Interviewer: The target is nitrile hydratase subunit beta from Rhizobiaceae.

Target sequence: MNTANLQLEGLIMAVAAISDTLVAKGVVTHQEIAAALGQAERAVDRDNDHELSDSNRAATLFPIRVLLLANEAAQRGKTFTFSDYAELVGKLT

Starting binder: SNREELKALFVELYEQYIRVIEDVMEELREHGGHHHHHAVIEDLMDMRNEAKDIYEDFMETGDPEFLVKFINAVIDFIPLVARVYRELHHH

This is the structural model for those sequences.
Amino acid sequence: MNTANLQLEGLIMAVAAISDTLVAKGVVTHQEIAAALGQAERAVDRDNDHELSDSNRAATLFPIRVLLLANEAAQRGKTFTFSDYAELVGKLT
Amino acid sequence: SNREELKALFVELYEQYIRVIEDVMEELREHGGHHHHHAVIEDLMDMRNEAKDIYEDFMETGDPEFLVKFINAVIDFIPLVARVYRELHHH
Repeated sequence: MNTANLQLEGLIMAVAAISDTLVAKGVVTHQEIAAALGQAERAVDRDNDHELSDSNRAATLFPIRVLLLANEAAQRGKTFTFSDYAELVGKLT
Repeated sequence: SNREELKALFVELYEQYIRVIEDVMEELREHGGHHHHHAVIEDLMDMRNEAKDIYEDFMETGDPEFLVKFINAVIDFIPLVARVYRELHHH
């Protein structure tokens, strides 16, 4: 599972980098990216209330919240590491 | 050009996405057999096929809306995979 977890982290950061590039090229806005991520976040809350523990819910939401923070940082011209975003998500939730 | 740059970005994202999907399916087959995970594996196969269709549509048209559609599909996929990995680690 360690390799699979590293591949998931890579995918999360690839989405962040490419989304920022698409924004820079004028294809989408940061607001549209945030809206898509918010919809995914709400879908997790609705669909899994009856089948997820609090721990599993937090784990399911964690990558979405990392991407939300990465999108906010990109609006300010900043990029951090996955570990930086992960630490901040833990503090804010 | 913008088109060639977008193609390069799409190839990179597509390859990472496919790799994660295939690794998840392999882990599910190894950690309890496909009988217990059959529905999830079928869903992952459907997601892989959808991703391929979106990728081919972009390569045929150059329309950046397909890259946006693909990004949205990856965003929806990530919570599923995170849950699967967590459940497998608890066994």

All structures and effects on binding are computed estimates, untested by experiment.

The first step changes the binder's I to L at position 78. Does that favour binding or disfavour it?

Designer: It strongly favours predicted binding. On the binder's third helix, I78 rests against the target's P63, while L78 also reaches L11 and I12. Leucine branches farther from the backbone, which probably suits this hydrophobic patch. This becomes the working design.

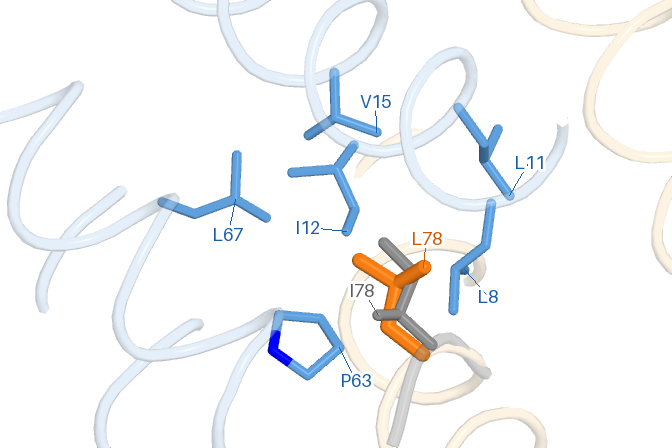
I to L at binder position 78, near target L11, I12 and P63, with the old side chain gray, the new orange and target residues blue. Throughout, dashed lines are the polar contacts of just the one model drawn; the text counts only contacts that most of the models share.

Interviewer: Can I order V to A at position 81 without worrying about losing binding?

Designer: Yes, predicted binding improves, so it carries forward. Valine sits against the target's L8, which alanine only grazes, and binder D23 loses its hydrogen bond to target Q7. Those contacts don't explain the gain, though a smaller residue may let the helices settle together.

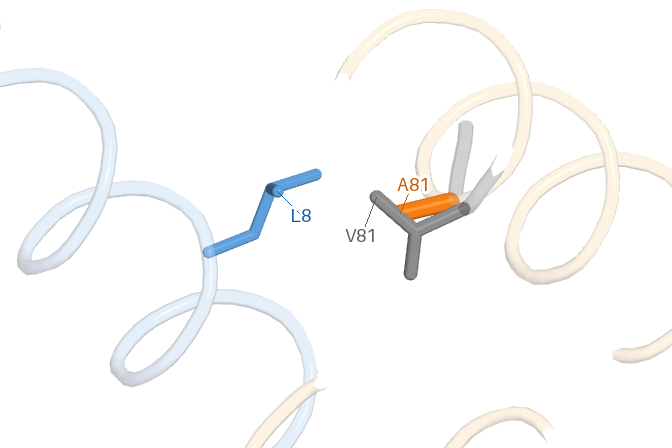
V to A at binder position 81, beside target L8.

Interviewer: What is the net effect of P to E at position 64, N to L at 72, L to I at 78 and R to I at 86?

Designer: A predicted net loss, so we drop them. Binder position 78 loses the target's L11, and 86 trades hydrogen bonds to target S55 and N56 for nonpolar contact. Positions 64 and 72 keep their partners. Undoing the earlier leucine gain is a plausible cause, but isn't isolated here.

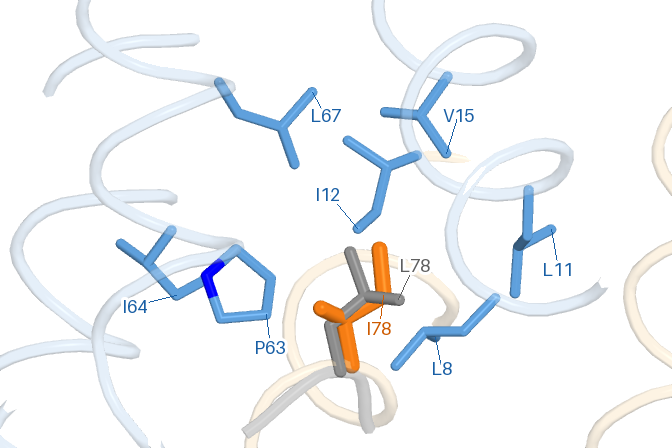
L to I at binder position 78, near target L11, I12 and P63.

Interviewer: Do N to A at position 2, L to A at 9, L to A at 67 and R to I at 86 favour binding?

Designer: The prediction is about level, and the working design stays. The binder loses polar links to target K25, S55 and N56, and the alanines at 9 and 67 cover less surface. Its L6 and F10 pick up target L22 and I18, perhaps compensating.

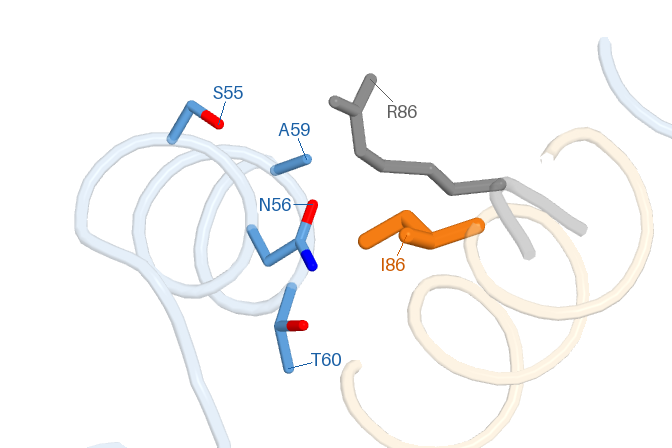
R to I at binder position 86, near target S55, N56 and A59.

Interviewer: Can I safely order N to D at position 2, P to W at 64, I to Y at 75 and R to M at 83?

Designer: Yes, modelled binding holds steady, though we don't adopt them. Binder D2 replaces a hydrogen bond to target K25 with a salt bridge, and Y75 adds target L67. W64 still meets target V27, while M83 largely lets go of T60. Added contacts needn't bring an overall gain.

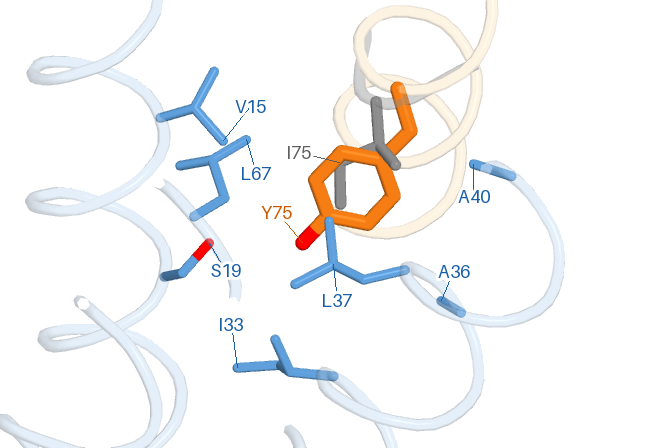
I to Y at binder position 75, near target A36, L37 and L67.

Interviewer: What is the net effect of D to N at position 23?

Designer: Essentially none is predicted, so D23 stays. Both residues only brush the target's A4 and Q7, although binder R19 loses contact with Q7. The charge at this edge of the first helix seems unimportant.

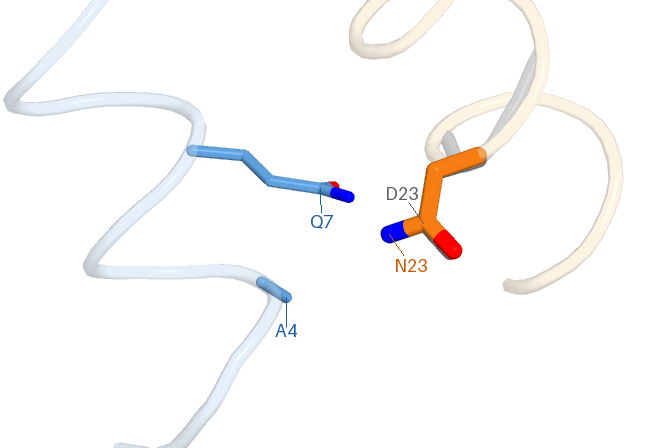
D to N at binder position 23, near target A4 and Q7.

Interviewer: Does L to A at position 9, alone, favour binding or disfavour it?

Designer: Neither, the prediction suggests, and we keep leucine. It lies against the target's I18 and T21, while alanine retains just I18. The T21 contact appears dispensable.

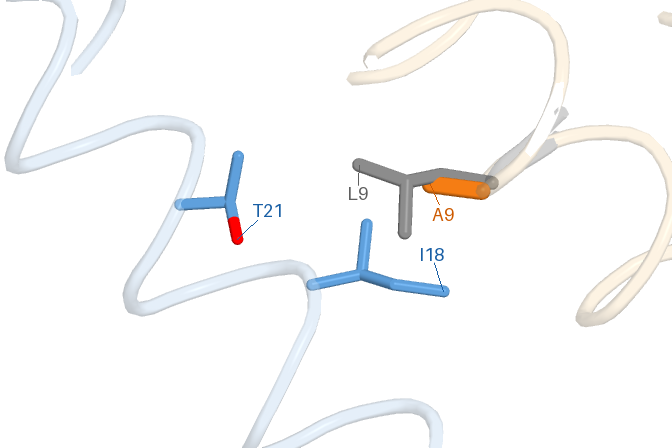
L to A at binder position 9, beside target I18 and T21.

Interviewer: Can I order I to L at position 75 without losing binding?

Designer: No, predicted binding drops, so I75 stays. Both residues meet the target's A36 and L37, leaving the loss unexplained by contacts. The swap that helps at 78 evidently isn't a general recipe.

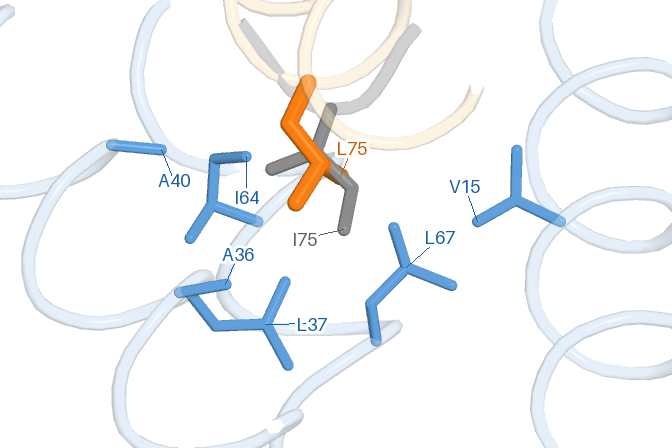
I to L at binder position 75, near target A36 and L37.

Interviewer: What is the net effect of E to D at position 65?

Designer: No net effect is expected, and we keep E65. Neither acidic side chain makes lasting contact with the target, so shortening it probably matters little.

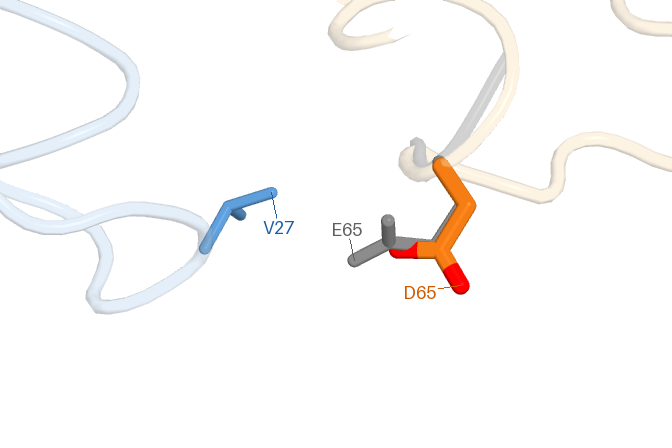
E to D at binder position 65, with target V27.

Interviewer: Do D to H at position 23, E to V at 65, L to G at 67 and Y to E at 85 favour binding?

Designer: Predicted binding hardly moves, and none carries forward. Binder G67 gives up target I18 and most contact with L22, and E85 gives up L8. H23 settles against target A4, while V65 stays clear. Binder F10 gains target I18 and L22, possibly covering for the missing leucine.

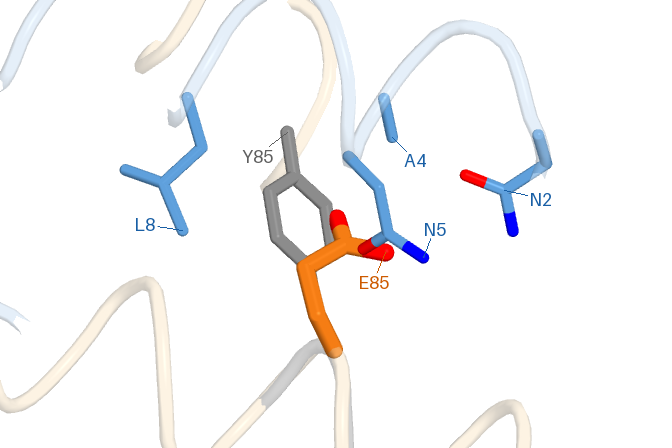
Y to E at binder position 85, near target A4, N5 and L8.

Interviewer: Can I safely order L to F at position 6, R to L at 19, L to M at 78 and P to R at 79?

Designer: No, predicted binding falls sharply, and we discard them. The binder can't be placed reliably, so the new contacts are unknown. Previously, L6 meets target K25, R19 meets Q7, and L78 and P79 occupy largely hydrophobic patches. A long, charged arginine may sit badly against target V44 and I64, but any of these changes could contribute.

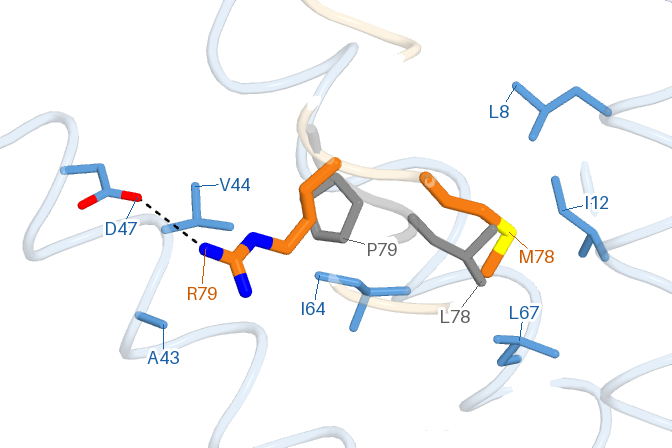
L to M at binder position 78 and P to R at 79, near target I12, V44 and I64.

Interviewer: What is the net effect of F to L at position 77?

Designer: A large predicted loss, so F77 stays. Its ring lies against the target's L11, which leucine scarcely reaches. Binder I71, I75 and A82 also lose contacts, although L13 and Q16 gain some. The ring may help seat the whole third helix.

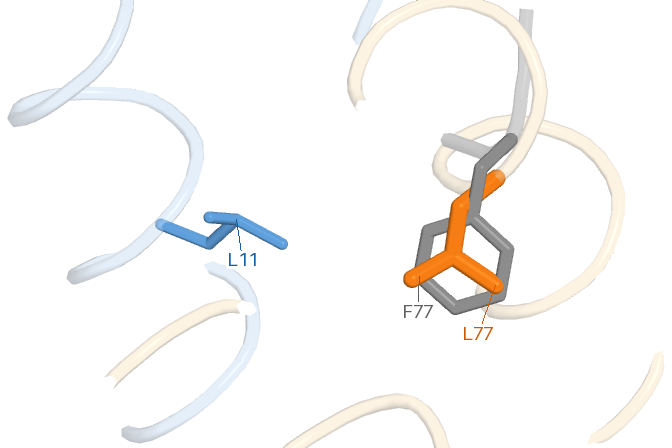
F to L at binder position 77, beside target L11.

Interviewer: Do L to E at position 13, N to K at 72, P to L at 79 and A to V at 82 favour binding?

Designer: They strongly disfavour it in the prediction, which gives no dependable arrangement, so we leave them. Binder L13 normally covers target A14 and I18, where a charge could be costly. Larger residues at 79 and 82 might crowd target T60, while N72 only skims A36. The causes can't be separated.

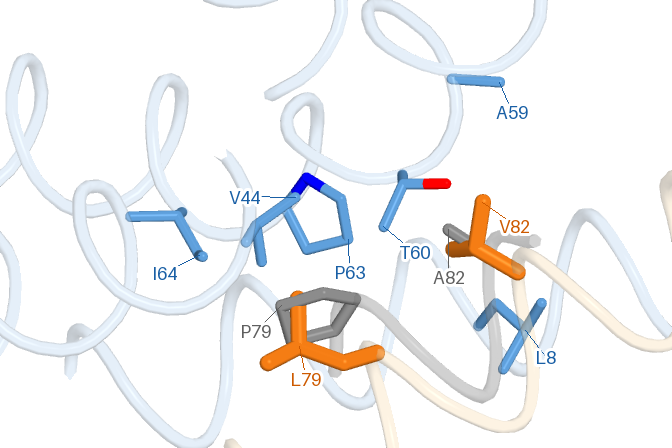
P to L at binder position 79 and A to V at 82, near target V44, T60 and P63.

Interviewer: Can I safely order Q to N at position 16, Y to K at 17, F to M at 77 and Y to K at 85?

Designer: No, expected binding is far worse, with no trustworthy complex, and the working design stands. In that design, Q16 hydrogen-bonds to the backbone of target L11, Y17 and F77 flank its side chain, and Y85 covers target A4 and L8. Stripping the aromatic rings from around L11 is a plausible, unproven cause.

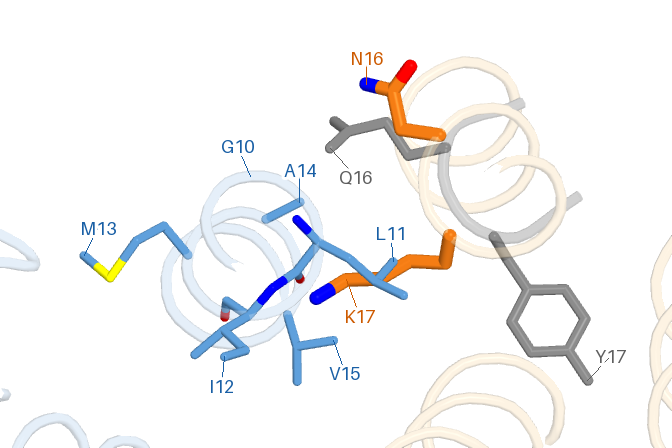
Q to N at binder position 16 and Y to K at 17, overlaid on the earlier design's pose near target G10, L11 and A14.

Interviewer: What is the net effect of L to Y at position 78?

Designer: A large predicted loss, so L78 stays. Leucine nestles among the target's L11, I12 and P63, whereas the tyrosine variant finds no convincing placement. Its rigid ring and polar hydroxyl probably don't fit there.

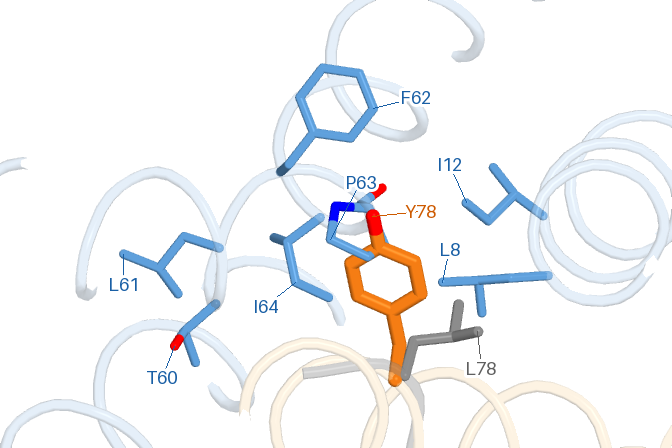
L to Y at binder position 78, overlaid on the earlier design's pose near target L8, I12 and P63.

Interviewer: Do E to N at position 12, H to A at 37, I to L at 54 and P to E at 64 favour binding?

Designer: They favour predicted binding, and all four enter the working design. Binder E64 keeps contact with target V27 and forms a salt bridge to K25, which parts from binder N2 and E5. Binder L6 and F10 gain target I18, though Q16 loses its hydrogen bond. N12 just brushes target A14, and positions 37 and 54, on the second helix, have no persistent target contact. E64 can't take sole credit, since it also appears, without that bridge, in an earlier combination predicted to be worse.

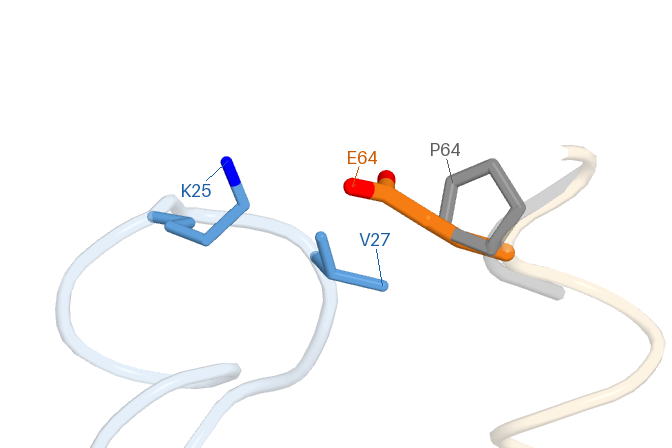
P to E at binder position 64, near target K25 and V27.

Interviewer: Can I order P to M at position 79 without losing binding?

Designer: No, modelled binding drops steeply, so P79 stays. Proline meets the target's V44, T60 and I64, and methionine loses V44. Farther away, binder L6 and L9 lose target I18, while E5 regains K25. That suggests the binder shifts when compact proline gives way to a longer side chain.

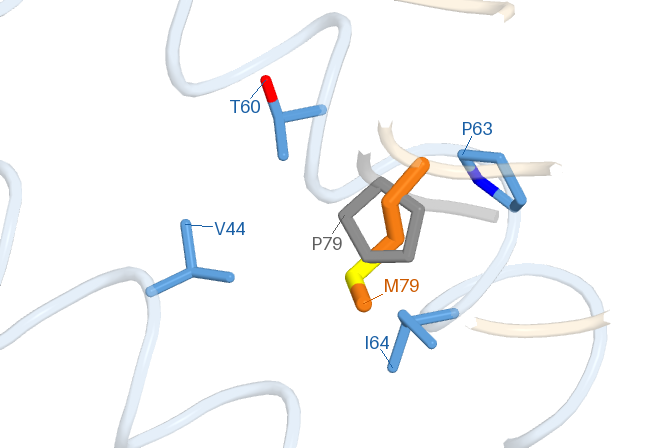
P to M at binder position 79, near target V44, T60 and I64.

Interviewer: Which design is best overall?

Designer: The one with N12, A37, L54, E64, L78 and A81. Its predicted binding is far better than the start's, with a confidently modelled interface.

Final binder: SNREELKALFVNLYEQYIRVIEDVMEELREHGGHHHAHAVIEDLMDMRNEAKDLYEDFMETGDEEFLVKFINAVIDFLPLAARVYRELHHH

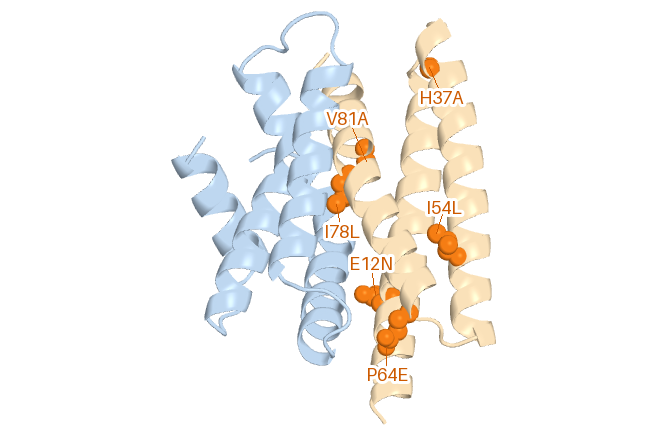
The whole final complex, with the target pale blue, the binder pale orange and side chains that differ from the start as orange spheres.

Interviewer: What does this target want from a binder?

Designer: The predictions favour a closely fitted hydrophobic face on the binder's first and third helices. Its clearest preferences are an aromatic F77 against target L11, leucine at 78 between target L11 and P63, compact P79 against target V44, T60 and I64, and small A81 beside target L8. Position 75 prefers isoleucine to leucine, though tyrosine is tolerated in one combination.

Binder L13 and Y17 extend that face over target I18 and L11, but their support comes only from grouped changes. At the rim, an acidic partner for target K25 fits without being shown necessary, and binder positions 9, 23 and 65 accept the substitutions tried.

The predictions argue against swapping the ring at 77 for leucine, putting tyrosine at 78 or lengthening the side chain at 79. At those positions, shape appears to matter as much as hydrophobicity.